Interviewer: The target is the CheC domain protein from Caldicellulosiruptor.

Target sequence: MNENIIEAVKNATITILQQFGISDIRLSFYQQKENNESDYPVNVTIGFLGKINGYVIIGLNEAIAEELVSIMTGGFLNTLDDPMARSTILELGNMLSAYIANNMSAELGGEKVDITPPTLVMGSGVYVMMTRYESVDIKFATEKGTIGINISFWRKD

Starting minibinder: LDPTVELPDGRTVPIENPDPDDDDDGFTVVLLVWLDDDDEDDPSDAFPDEVFVITDDDSFEEARPYLEDMGIDVDTLAELRAYIRQ

Computed backbone of the complex, before any changes:
Amino acid sequence: MNENIIEAVKNATITILQQFGISDIRLSFYQQKENNESDYPVNVTIGFLGKINGYVIIGLNEAIAEELVSIMTGGFLNTLDDPMARSTILELGNMLSAYIANNMSAELGGEKVDITPPTLVMGSGVYVMMTRYESVDIKFATEKGTIGINISFWRKD
Amino acid sequence: LDPTVELPDGRTVPIENPDPDDDDDGFTVVLLVWLDDDDEDDPSDAFPDEVFVITDDDSFEEARPYLEDMGIDVDTLAELRAYIRQ
């Protein structure tokens, strides 16, 4: 995998989450995996189209997801049970993925990388996996738990 | 937390909870499958062609060919869950 692209993904994730007030976010580790997968209870999946094609799974534990929903709604929502919480999580996924796409584009000399509409997968005891894709699993730590970015990408020549 | 899959066009895919008898040892596997050509310029590739919610032996057997295609060669749902946990 291109280590400059992985660094771009890492920096975008830290930047956008710090902007939302998750100021203690830090990289925990990353690893190569044979499959793109997530064991988080809250997941947003988004595709990349353009000079880089790919798929990302953005995984959040419940506590982090609830905190972000509360922050993004100004405290109006504090639970994941509301349909508007699902919309807020999807908005977060879009914003983070757009930031990732822009950082990847910058590593490619400004060539366009677009994002696709998101898919939400959430539930207690859910494990998400995709067919056919090796991935980089990038884990971030916060006071309230972990955030996982599982990304598969390839350059389109 | 109630299980939900929401596709990009707003459709939801039904997810059944795991077998209550296995709830402490079990978890739901959601397998997202793309069957179409790998032409990445096509926006229809933005979301999966099939969603398998694997909670019992019948749903496992339906997903089994796709798991084998990924190189996951297990004979039972219990073996799949053990594979995932390792």

Designer: Every structure and binding outcome here comes from calculation rather than experiment.

Interviewer: What happens with Thr4→Phe and Leu32→Met in the binder?

Designer: Predicted affinity is about the same. Phe4 adds contact with target Arg86 and Leu120, and Met32 with target Thr45 and Thr119. Both keep their backbone hydrogen bonds, but binder loop links to target Lys156 and Tyr55 disappear, perhaps offsetting the gains.

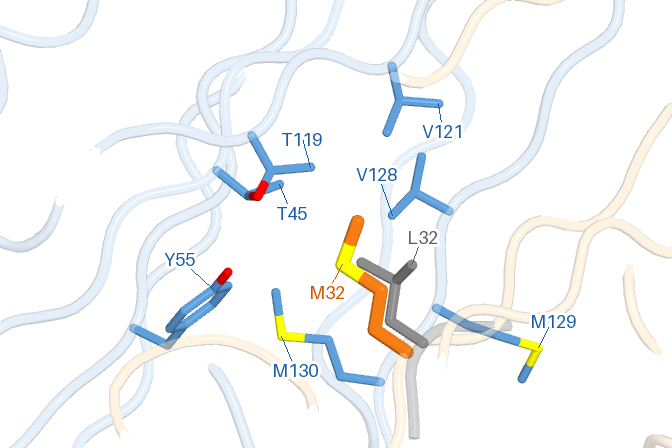
Leu32→Met near target Thr45, Val128 and Met130, with the old side chain gray, the new one orange and target residues blue. Each close-up shows one of several predicted models, with close polar atoms joined by dashes; a bond that most other predictions lack is treated as absent in the text.

Interviewer: And Pro8→Ile, Phe27→Val and Met70→Gln?

Designer: The variant ranks level with the parent, still the starting design. Ile8 and Gln70 retain contact with target Pro117 and Thr131, respectively. Val27 only grazes target Gly125 and Tyr127, where phenylalanine rested, so that ring may be dispensable.

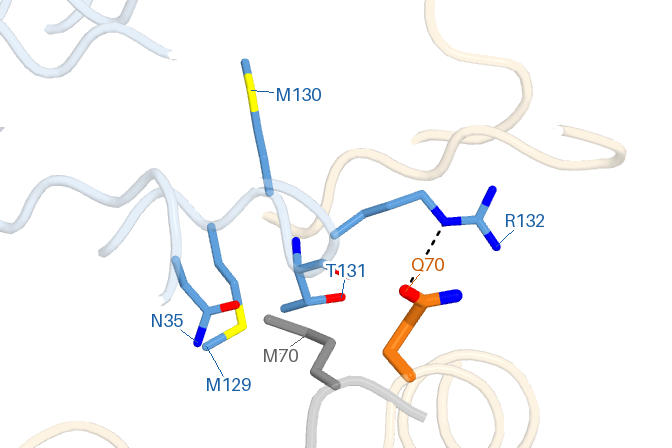
Met70→Gln beside target Met129, Thr131 and Arg132.

Interviewer: What about Asp2→Gln, Leu31→Gly and Ala46→Gln?

Designer: The calculation has no real preference. Gln2 stays peripheral, and Gln46 reaches target Leu49. Glycine gives up most of Leu31's contact with target Met129, but binder Phe52 and Ile72 now meet that methionine and may compensate.

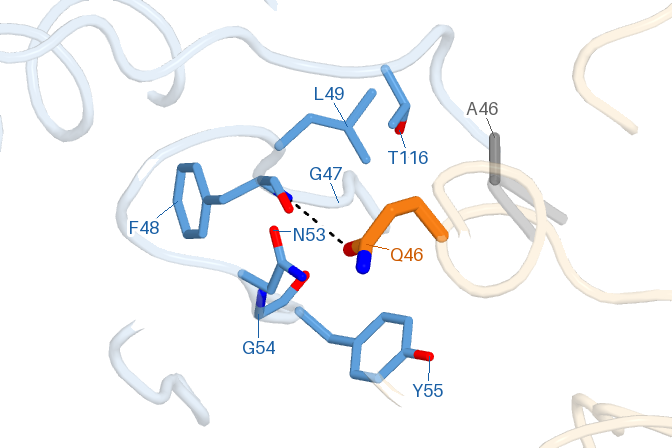
Ala46→Gln near target Leu49, Tyr55 and Thr116.

Interviewer: How does Pro8→Ser with Ala46→Asn fare?

Designer: It is expected neither to help nor to hurt. Serine has the backbone NH that proline lacks, and it forms a backbone hydrogen bond with target Pro118. Asn46 adds target Leu49, while binder Asp45 loses its bond to target Tyr55.

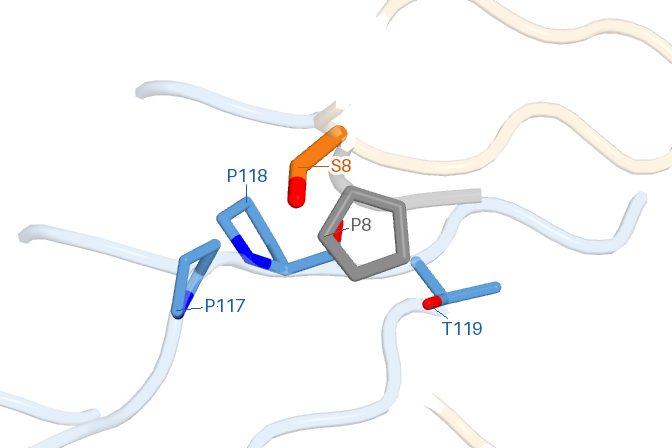
Pro8→Ser alongside target Pro117, Pro118 and Thr119.

Interviewer: Take Thr4→Leu, Glu6→Ser and Ala46→Gln.

Designer: The ranking holds steady. Ser6 loses glutamate's salt bridge to target Arg86, while Leu4 settles against that arginine and target Leu120 and Met122. Nonpolar contact may be standing in for the charge pair. Gln46 stays against target Thr116.

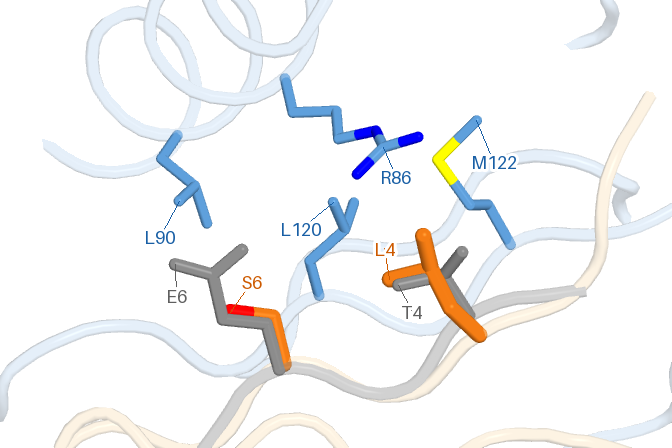
Thr4→Leu and Glu6→Ser near target Arg86, Leu120 and Met122.

Interviewer: What about Thr4→Val with Asp38→Pro?

Designer: Predicted affinity is higher, and this becomes the parent. Valine suits a strand and keeps the backbone bond to target Met122. Pro38 lays its nonpolar ring against target Leu49, whereas aspartate had no lasting contact. Either mutation could be responsible, and the gain comes despite lost polar links to target Ser124, Lys156 and Tyr55.

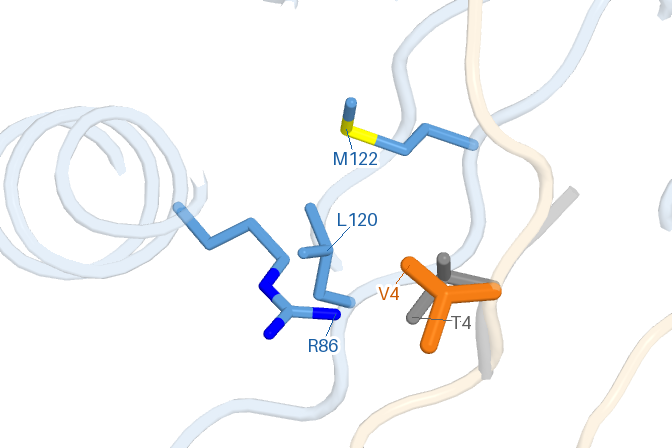
Thr4→Val beside target Arg86, Leu120 and Met122.

Interviewer: And Thr28→Ser with Ala46→Lys?

Designer: This ranks alongside the new parent. Ser28 preserves the backbone bonds to target Gly125 and Tyr127, which evidently do not need threonine's methyl group. Lys46 loses alanine's contact with target Thr116, while binder Ile15 picks up target Val126.

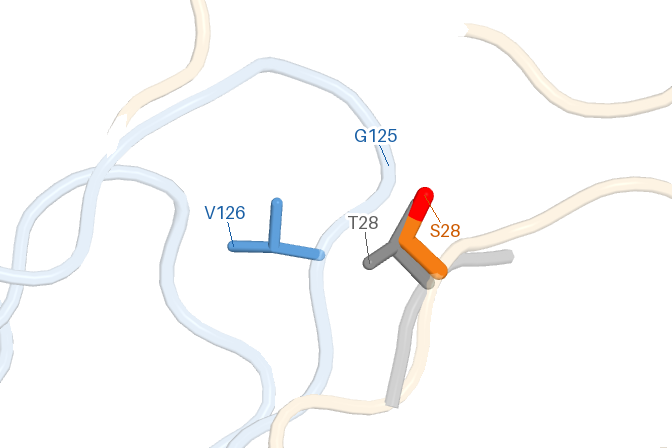
Thr28→Ser next to target Gly125 and Val126.

Interviewer: What do Glu6→Ile, Pro8→Tyr and Arg85→Lys do?

Designer: They leave predicted affinity essentially unchanged. Ile6 trades the salt bridge for simple contact with target Arg86. Tyr8 loses target Pro118 but gains a hydrogen bond, involving backbone, with target Thr119. Binder position 85 stays off the interface.

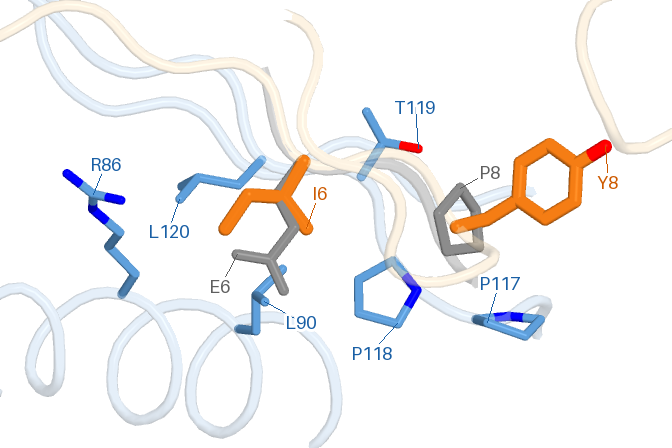
Glu6→Ile and Pro8→Tyr near target Arg86, Pro117 and Thr119.

Interviewer: How about Leu31→Val and Phe47→Ile?

Designer: The pair is neither favored nor disfavored. The shorter Val31 withdraws from target Met129 and Thr131, and binder Ile72 again meets the methionine, possibly covering the loss. Neither residue at binder position 47 engages the target consistently.

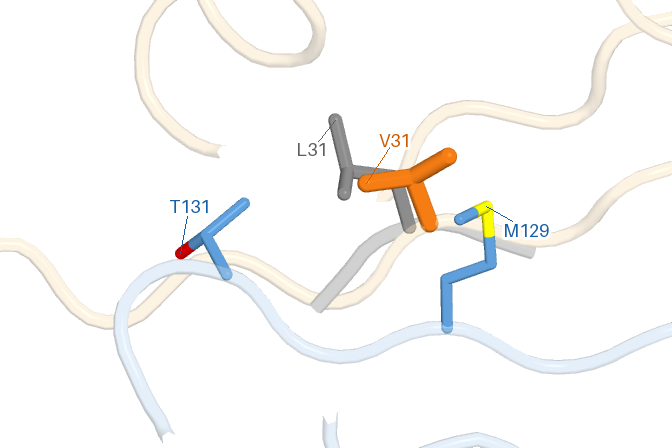
Leu31→Val beside target Met129 and Thr131.

Interviewer: Consider Asp2→Tyr, Glu6→Phe and Val33→Ser.

Designer: That combination is expected to hurt. Tyr2 remains peripheral, Phe6 exchanges the salt bridge for contact with target Leu90, and Ser33 largely lets go of target Thr131. Earlier variants tolerate losing the bridge, so phenylalanine's bulk or serine's weaker strand preference may matter more.

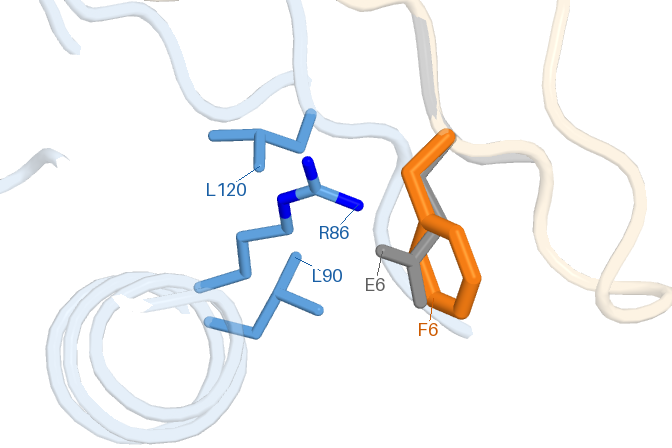
Glu6→Phe among target Arg86, Leu90 and Leu120.

Interviewer: And Asp2→Asn, Leu32→Ile and Arg85→Gln?

Designer: The calculation favors this variant, so all three carry forward. Ile32 keeps its backbone bonds and its contact with target Thr45 and Met130, but loses target Val128. Asn2 only skims the surface, and Gln85 stays clear. The contacts do not explain the gain, though isoleucine's preference for strands might contribute.

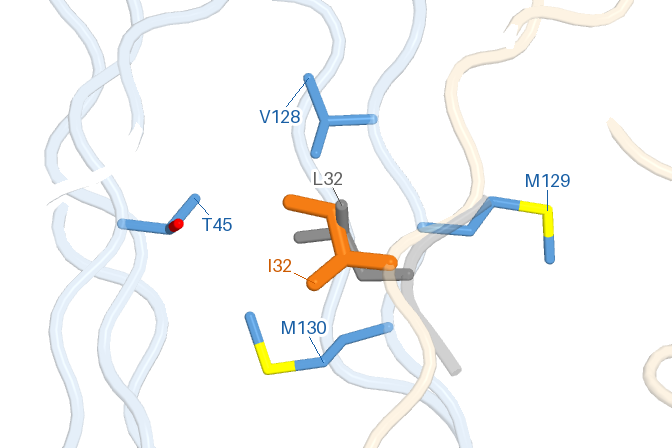
Leu32→Ile near target Thr45, Val128 and Met130.

Interviewer: What comes of Ile32→Met with Ala46→Tyr?

Designer: It ranks worse. Met32 regains target Val128, and Tyr46 spreads over target Leu49, Asn53 and Tyr55, hydrogen bonding to the asparagine. However, binder Pro38 loses target Leu49, suggesting that the large ring competes for its place.

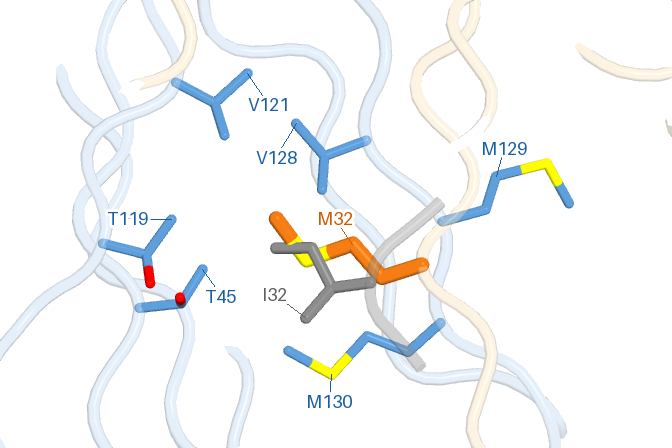
Ile32→Met among target Thr45, Val128 and Met130.

Interviewer: How about Trp34→Pro and Met70→Trp?

Designer: Together they are expected to help, and the variant becomes the parent. Where Met70 met only target Thr131, Trp70 extends from its helix across target Met129 through Arg132, with a backbone-mediated hydrogen bond to the arginine. Its broad ring plausibly suits that stretch. Pro34 retains target Tyr55 and Met130 and adds Thr131, although binder Ile32 loses its backbone bond there. Neither mutation can take sole credit.

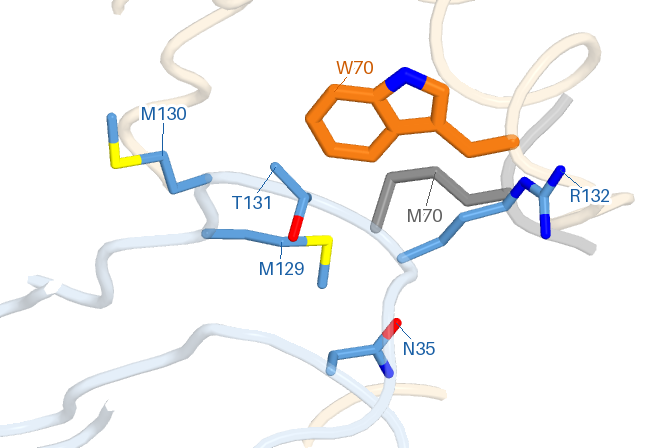
Met70→Trp alongside target Met129, Met130, Thr131 and Arg132.

Interviewer: What about Pro38→Trp, Glu40→Arg and Trp70→Asp?

Designer: Predicted affinity is lower. Trp38 adds target Gly47 and Tyr55, but reversing the charge at binder position 40 removes a salt bridge to target Lys156. Asp70 pairs with target Arg132 and hydrogen bonds to Thr131, yet abandons target Met129 and Met130. The new polar links may not repay those losses.

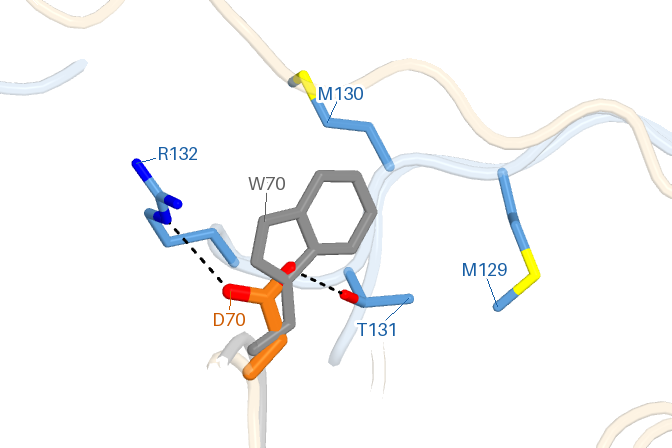
Trp70→Asp near target Met129, Thr131 and Arg132.

Interviewer: And Pro3→Ala, Ala46→Ile and Trp70→Met?

Designer: This ranks far worse. Ala3 remains marginal, Ile46 loses target Thr116, and Met70 gives up target Met130 and Arg132. Binder Pro34, Pro43 and Ile72 also shed contacts. Removing tryptophan is a likely contributor, though branched isoleucine could also disturb its loop.

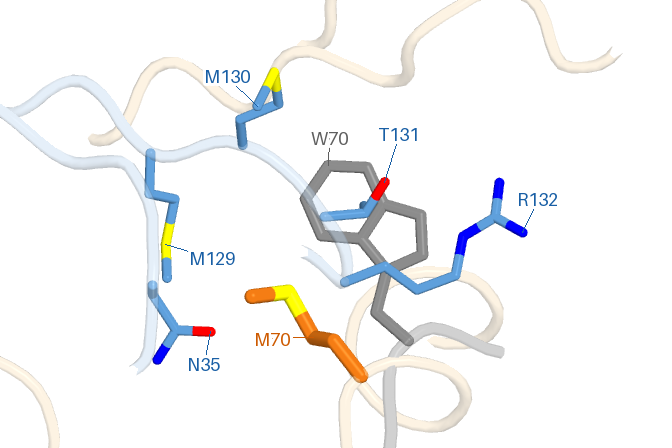
Trp70→Met beside target Met129, Met130, Thr131 and Arg132.

Interviewer: How do Pro34→Phe and Ala46→Phe fare?

Designer: They are disfavored by the calculation. Phe34 swaps target Thr131 for Tyr133, and Phe46 leaves target Thr116 for Leu49, Asn53 and Tyr55. Binder Pro38 and Glu40 both lose that leucine, echoing the apparent competition from binder Tyr46.

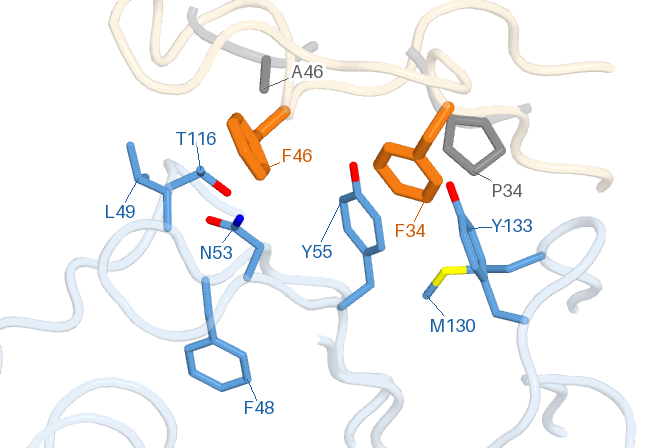
Ala46→Phe and Pro34→Phe near target Leu49, Tyr55 and Met130, with the old binder overlaid on the new pose.

Interviewer: Take Pro3→Val, Thr12→Gln and Thr28→Glu.

Designer: These are expected to hurt. Glu28 keeps its backbone bonds but loses target Val126, which binder Val3 now touches. Gln12 hardly reaches target Arg86. Binder Leu1 and Val4 lose packing with target Pro41 and Met122, respectively, so Pro3 may help position the binder's N-terminus.

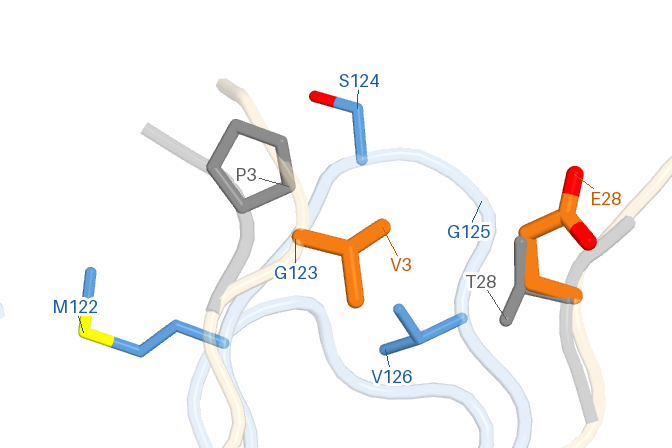
Thr28→Glu and Pro3→Val near target Met122, Gly125 and Val126.

Interviewer: What about Asn2→Arg, Ala46→Asp and Trp70→Leu?

Designer: Predicted affinity is much lower. Arg2 loses a hydrogen bond to target Asp81, and Asp46 leaves target Thr116. Leu70 keeps target Thr131 and Arg132 but misses the methionines and the hydrogen bond. Binder Pro38 and Glu40 also slip off target Leu49, so the cause may be spread across the interface.

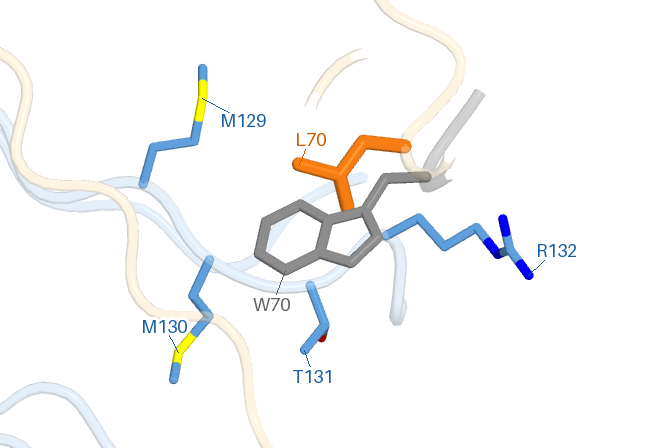
Trp70→Leu beside target Met129, Met130, Thr131 and Arg132.

Interviewer: Which design comes out best overall?

Designer: The one carrying Asp2→Asn, Thr4→Val, Leu32→Ile, Trp34→Pro, Asp38→Pro, Met70→Trp and Arg85→Gln. It ranks far better than the start, and its interface is confidently predicted.

Final sequence: LNPVVELPDGRTVPIENPDPDDDDDGFTVVLIVPLDDPDEDDPSDAFPDEVFVITDDDSFEEARPYLEDWGIDVDTLAELRAYIQQ

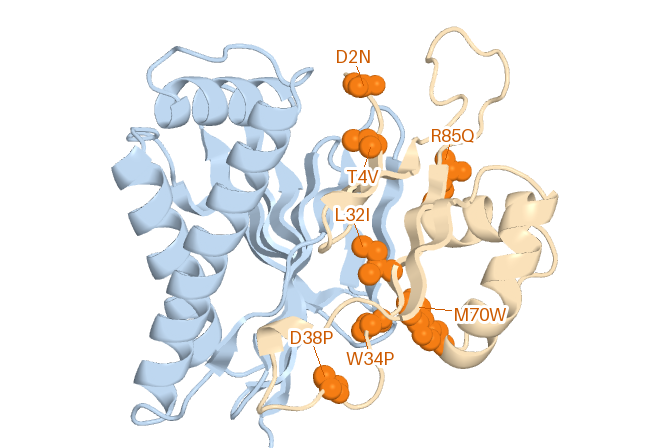
The final complex, with the target pale blue, the binder pale orange and side chains that differ from the start as orange spheres.

Interviewer: So what does this target want from a binder?

Designer: The predictions favor strand pairing as the foundation. Binder positions 4 and 6 make backbone bonds with target Met122 and Leu120, while positions 28, 30 and 32 follow target Gly125, Tyr127 and Met129. The best design uses strand-friendly branched residues here, Val4, Thr28, Val30 and Ile32. Its Glu6 pairs with target Arg86, though that salt bridge appears replaceable.

Around those strands, the calculation favors a broad tryptophan at binder position 70 over target Met129 through Arg132. It also favors compact loop residues: Pro34 by target Tyr55 and Met130, Pro38 on target Leu49, and Ala46 by target Thr116. An acidic side chain at binder position 40 complements target Lys156.

The predictions argue against replacing binder Trp70 or Pro3, reversing the charge at 40, or putting an aromatic ring at 46. These are inferences from combined mutations, but they suggest judging each new contact by what it displaces as well as what it adds.